# A nanobody against a cystatin domain, one substitution at a time

Let's begin with the surface our nanobody covers: a largely hydrophobic stretch of strands, an adjoining helix, and loops that bring charges to the rim. It belongs to a cystatin domain-containing protein from Sinocyclocheilus grahami.

Here is the target: MSMPGGWSPVKPVTLEVIKICLEMRKQIEDNVENGSDSKVYIPLVYSSQIVNGTNYVVKVFLGGRDDGVCVHAKVHQALACSGGKLTLSGFQFPKTFGEPLNPF

And here is the starting binder: EVQLVESGGGLVQPGGSLRLSCAASGYNSDIFYEGWYRQAPGKGREFVAAIIDDGITAYADSVKGRFTISRDNSKNTVYLQMNSLRAEDTAVYYCAAGSYDDLGRRYWGQGTQVTVSS

A model of the two together, with the target as the first chain:
Amino acid sequence: MSMPGGWSPVKPVTLEVIKICLEMRKQIEDNVENGSDSKVYIPLVYSSQIVNGTNYVVKVFLGGRDDGVCVHAKVHQALACSGGKLTLSGFQFPKTFGEPLNPF
Amino acid sequence: EVQLVESGGGLVQPGGSLRLSCAASGYNSDIFYEGWYRQAPGKGREFVAAIIDDGITAYADSVKGRFTISRDNSKNTVYLQMNSLRAEDTAVYYCAAGSYDDLGRRYWGQGTQVTVSS
């Protein structure tokens, strides 16, 4: 359980978070330079913050050469009574695999 | 410290199958990510497949539909079933694991050679 206004500890993605990442896949990939049609897209870890809806920051592994590259994406999910719309509200790229996921 | 030991590599004909194993020792309960990478001669290391804590899997496009990653938690072992092998699958295959405690730390095995040749 996260505190109101606070960010949860970083934890492995759940099926719910993966579904969110998949719905946002095109928008996230459009903002990164790793080849646009890359087929590697693996959500790894996330943190969430309950506000009017929920903010997520997610580390997504995009593959590539050597150890690969990640993006840290921020997604807002509106309240269900407001339609639950997902919005890409920010991202940080490039990120290394091991680089900590810090809420932003 | 976690140590990862790969096994199951070898010489196989095109179209054949191999099953790689990655046995972990020194495991604490903090490992959340396990995956396979490969490195062909003269090339960089590339991602092959991953499995995360809830059994969620992902694959590189070049292996999707042919390779299957799985985990047996009772044996602390991750498997990579490789079917319909092709010459371009020839590489040293490495197991990797990541921890919740230190996302910057990834543990690597020593690698196992897979050679696909007629």

We number each chain sequentially, without an antibody numbering scheme. Every structure and effect here is computed, and none is measured. Each design is built on the best so far, which we call the reference.

## R106K

If you make R106K in this binder, predicted binding goes down. R106, in CDR3, lies against the target's D67 and F97 and forms a salt bridge with D67. Lysine keeps the charge yet yields no reliable pose, so charge alone seems insufficient.

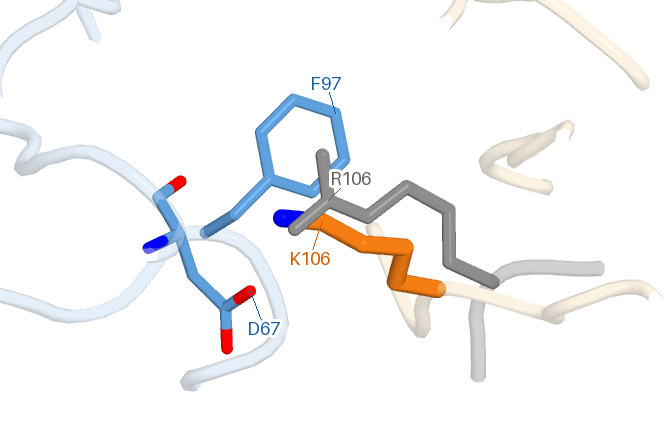
R106K beside the target's D67 and F97, with the old side chain gray, the new one orange and target residues blue. Throughout, dashed lines are the polar contacts of just the one model drawn; the text follows the consensus of the predictions, so the two can differ.

## R106L

The R106L variant is predicted to bind less well than the reference. Leucine could in principle cover the target's F97, but it offers D67 no polar partner, and the model cannot settle on a complex.

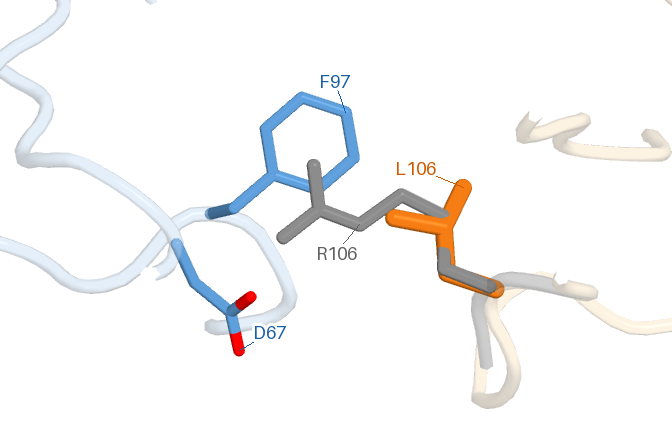
R106L, overlaid on the reference pose, near the target's D67 and F97.

## G104I

G104I appears inconsequential for predicted binding. This CDR3 glycine only grazes the target's G98, whereas isoleucine rests against it and gains a hydrogen bond between the backbones. Meanwhile the binder's R45 loses its salt bridge to the target's D67, perhaps cancelling the gain. We keep glycine.

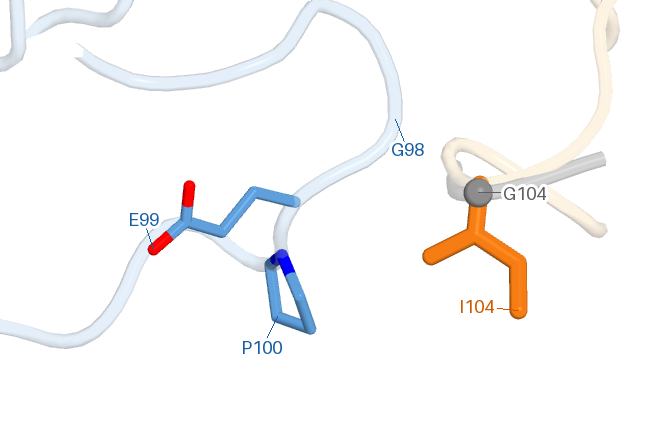
G104I beside the target's G98, E99 and P100.

## I56P

Make I56P, and computed binding falls. I56, in CDR2, leans on L15 and I18 of the target's helix. With proline the pose is uncertain; its short ring may cover that patch poorly or distort the loop.

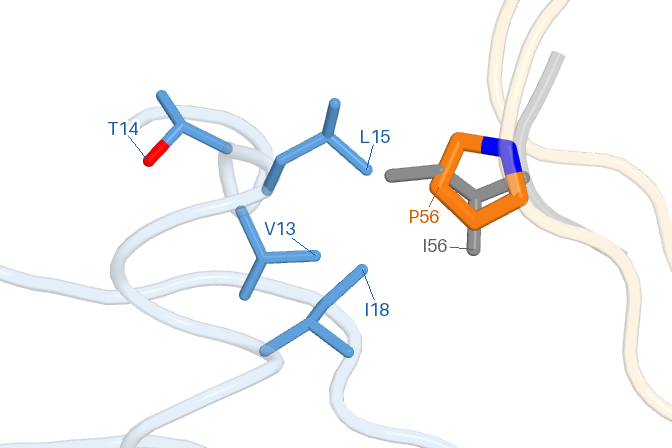
I56P, overlaid on the reference pose, near the target's V13, T14, L15 and I18.

## I56K

The I56K variant is also a worse predicted binder than the reference, with no trustworthy pose. Lysine has the reach, but would bring a charge to the target's greasy L15 and I18. Both results suggest this spot prefers hydrophobic bulk.

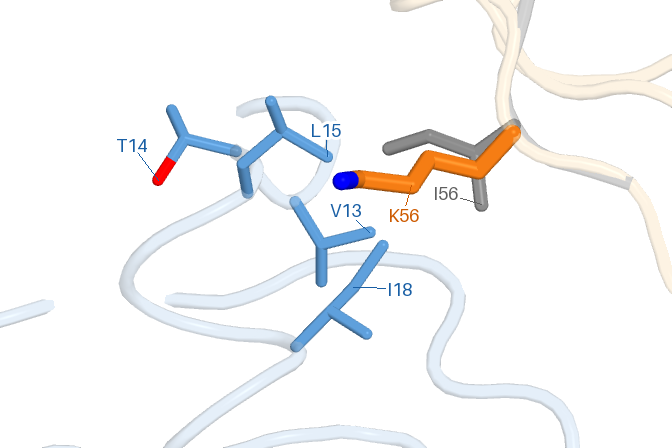
I56K, overlaid on the reference pose, near the target's V13, T14, L15 and I18.

## F32L

F32L appears detrimental to predicted binding. F32, in CDR1, sits against V45 on a target strand. Leucine is still hydrophobic but gives no dependable complex, so the ring's size or flatness may matter.

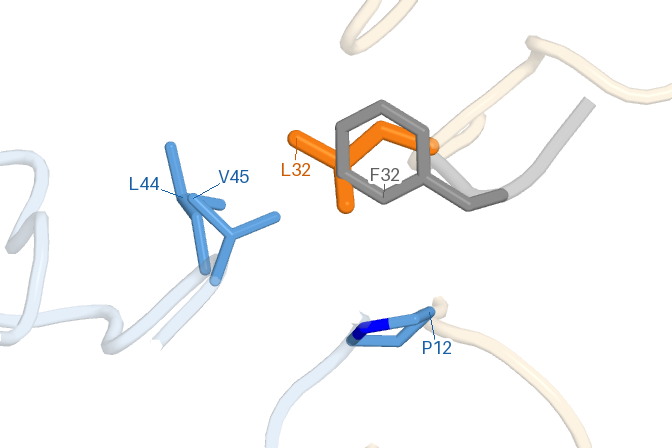
F32L beside the target's P12, L44 and V45.

## F32H

If you make F32H, modelled binding drops. Histidine offers the target's V45 a flat ring, but a smaller, more polar one, which probably suits it less. Its placement remains unresolved.

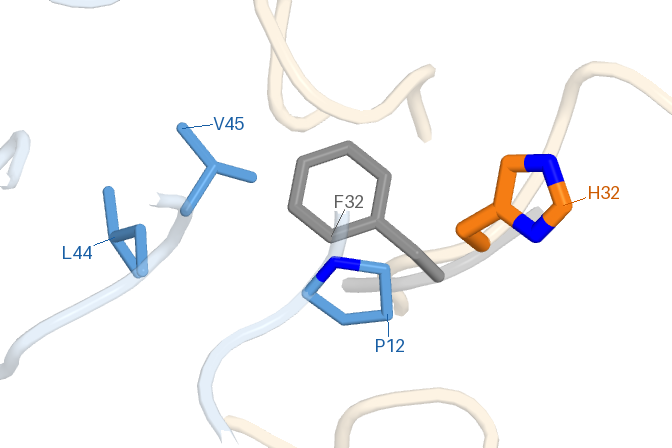
F32H beside the target's P12, L44 and V45.

## Y33S

The Y33S variant is expected to bind more weakly than the reference. Y33, next along CDR1, covers the target's L44. Serine gives no credible pose, plausibly because it is too short to shield that leucine.

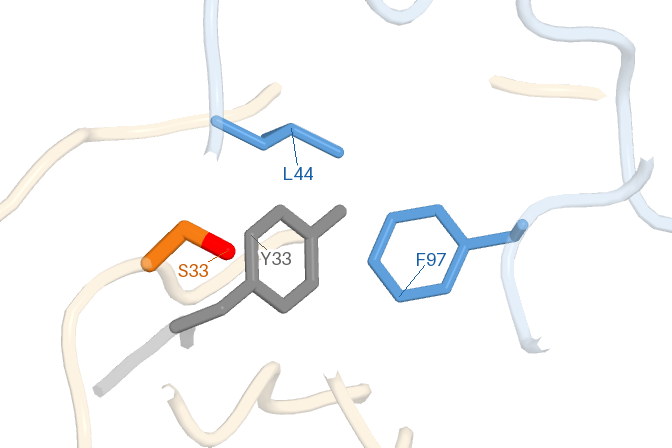
Y33S beside the target's L44 and F97.

## Y33I

Y33I looks harmful to predicted binding, and the complex is again uncertain. Isoleucine offers the target's L44 more hydrophobic surface than serine does, but apparently cannot stand in for tyrosine's broad ring.

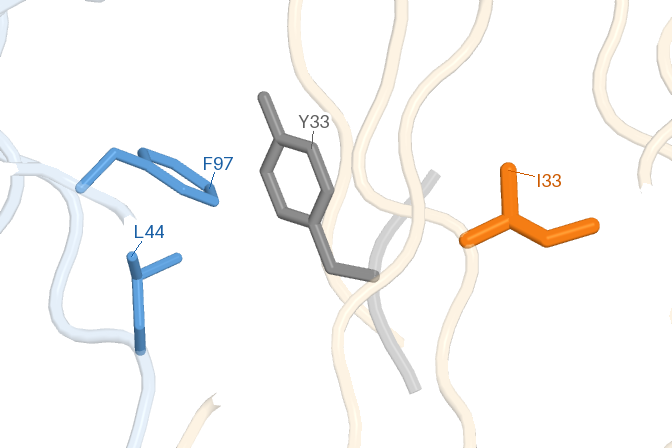
Y33I beside the target's L44 and F97.

## R106S

With R106S, computed binding goes down. Serine can hydrogen bond, but probably lacks the length to span the target's D67 and F97 as arginine does. No convincing pose emerges.

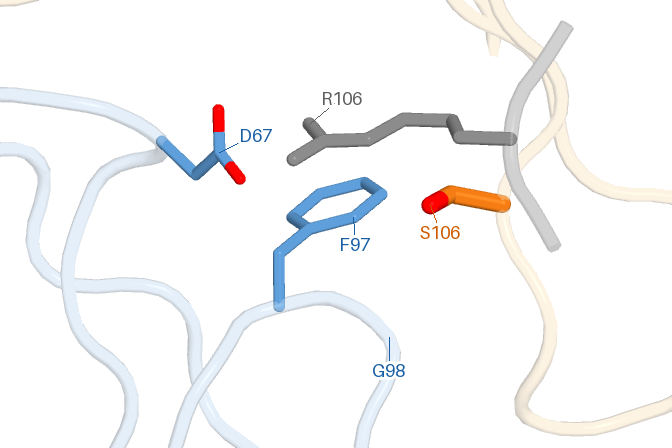
R106S beside the target's D67, F97 and G98.

## R106H

The R106H variant is a poorer predicted binder than the reference, also without a secure placement. Histidine is shorter than arginine and mostly neutral. Taken together, the substitutions here suggest that the target's D67 and F97 favor arginine's combination of reach and a flat, hydrogen-bonding tip.

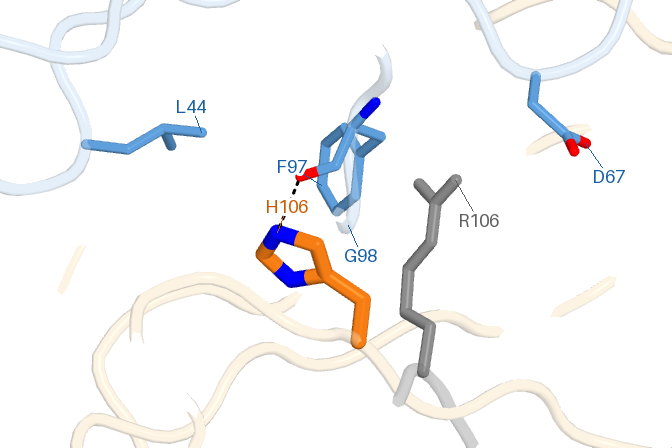
R106H near the target's L44, D67, F97 and G98.

## D54F

D54F appears highly beneficial to predicted binding. The CDR2 aspartate has no lasting contact with the target, while phenylalanine settles onto T14, L15 and I18. The binder's L103 also picks up the target's V10. The likely explanation is that we replace an idle charge with a ring that buries the helix's hydrophobic face. This becomes our reference.

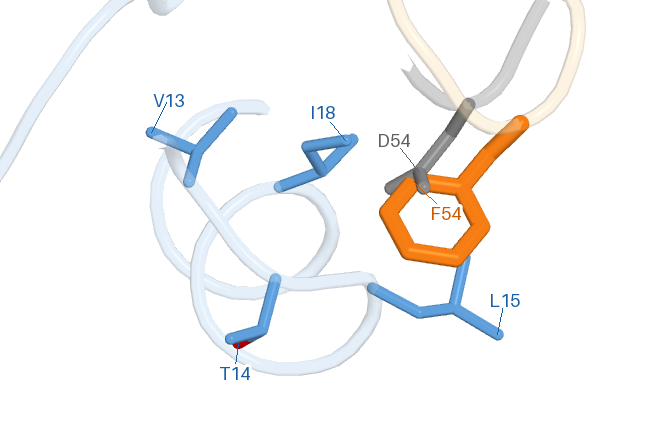
D54F near the target's V13, T14, L15 and I18, with the earlier binder overlaid on the new pose.

## A58M

If you add A58M, predicted binding stays put. The CDR2 alanine touches the target's I42; methionine reaches Y41 as well, and the pose shifts. The binder's E34 now meets the target's F61, its L103 meets K59, and its D61 forms a salt bridge with K39. But in CDR1, F32 loses the target's P12 and V45, and Y33 loses L44. It looks like an even trade, so alanine stays.

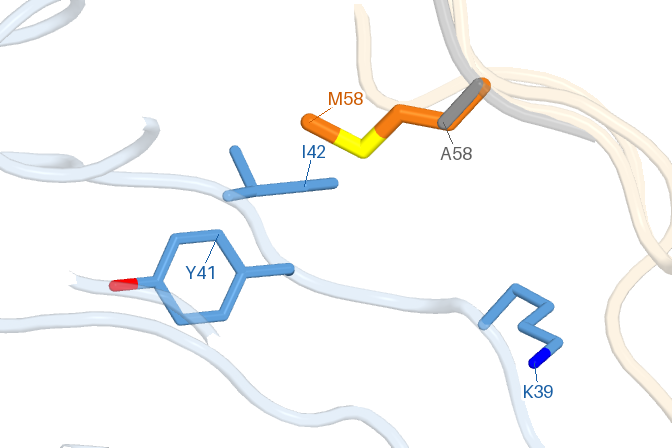
A58M near the target's K39, Y41 and I42, with the earlier binder overlaid on the new pose.

## F32N

The F32N variant is predicted to bind far worse than the reference. By now, F32 nestles among the target's P12, L44 and V45. Small, polar asparagine seems a poor match for that nonpolar cluster, and the model finds no reliable fit.

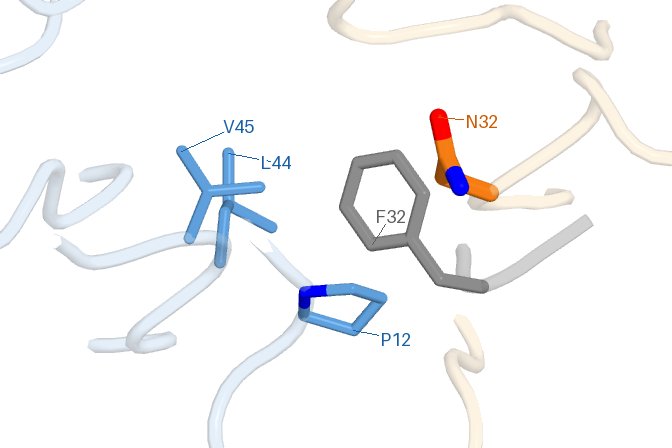
F32N beside the target's P12, L44 and V45.

## F32Y

F32Y appears beneficial to predicted binding. Tyrosine keeps the same partners on the target, P12, L44 and V45, consistent with a need for a full-sized aromatic ring. Elsewhere, the binder's A58 gains the target's V40, while R106 loses its salt bridge to D67, so that bridge is apparently not arginine's whole value. These contacts don't clearly explain the improvement. We carry F32Y forward alongside D54F.

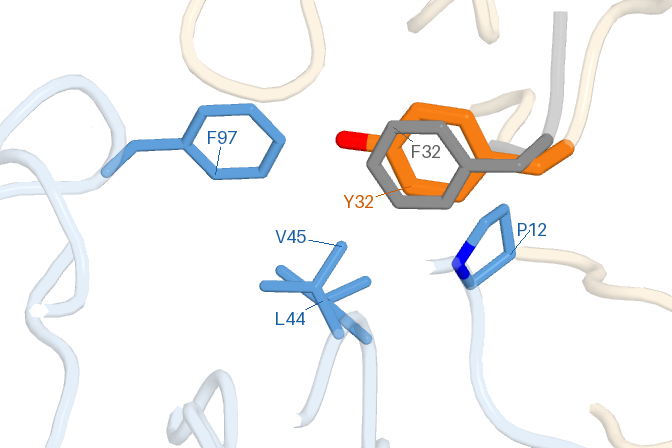
F32Y beside the target's P12, L44, V45 and F97.

## G104F

Make G104F, and predicted binding goes up. Where glycine merely brushes the target's F97 and G98, phenylalanine lies against V10, K59 and the loop from G98 through L101. The binder's Y37 also gains the target's F61 and D67, and its I52 gains P43. The ring plausibly fills space that isoleucine could not, although we tried isoleucine on an earlier reference. We keep this substitution too.

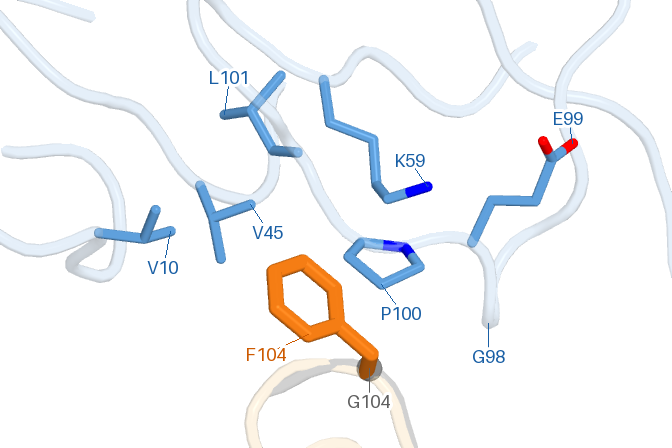
G104F among the target's V10, V45, K59, G98, E99, P100 and L101.

## What this target wants

The best design is F32Y+D54F+G104F, with a confidently modelled interface and far better predicted binding than the start.

Its sequence is: EVQLVESGGGLVQPGGSLRLSCAASGYNSDIYYEGWYRQAPGKGREFVAAIIDFGITAYADSVKGRFTISRDNSKNTVYLQMNSLRAEDTAVYYCAAGSYDDLFRRYWGQGTQVTVSS

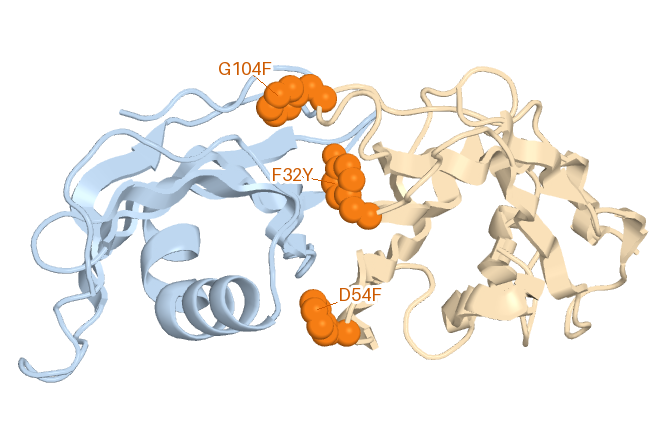
The whole final complex, with the target pale blue, the binder pale orange and the side chains that differ from the start as orange spheres.

The predictions favor broad aromatic coverage. In CDR1, that means tyrosine at 32 over the target's P12, L44 and V45, and tyrosine at 33 over L44 and F97. In CDR2, phenylalanine at 54 and isoleucine at 56 cover the helix. In CDR3, phenylalanine at 104 reaches the target's G98 to L101 loop, and arginine at 106 touches F97 and hydrogen bonds to the backbone of D67.

The framework contributes too, though we never vary these contacts: the binder's Y37 and F47 rest on the target's F61, and its R45 pairs with D66 and D67.

The predictions argue against smaller side chains at binder positions 32 and 33, proline or lysine at 56, and replacing R106, even with lysine. Extra contacts alone are no guarantee, as methionine at 58 and isoleucine at 104 show. The clearest predicted gains come from placing a ring where the binder has little contact, while keeping CDR1 seated.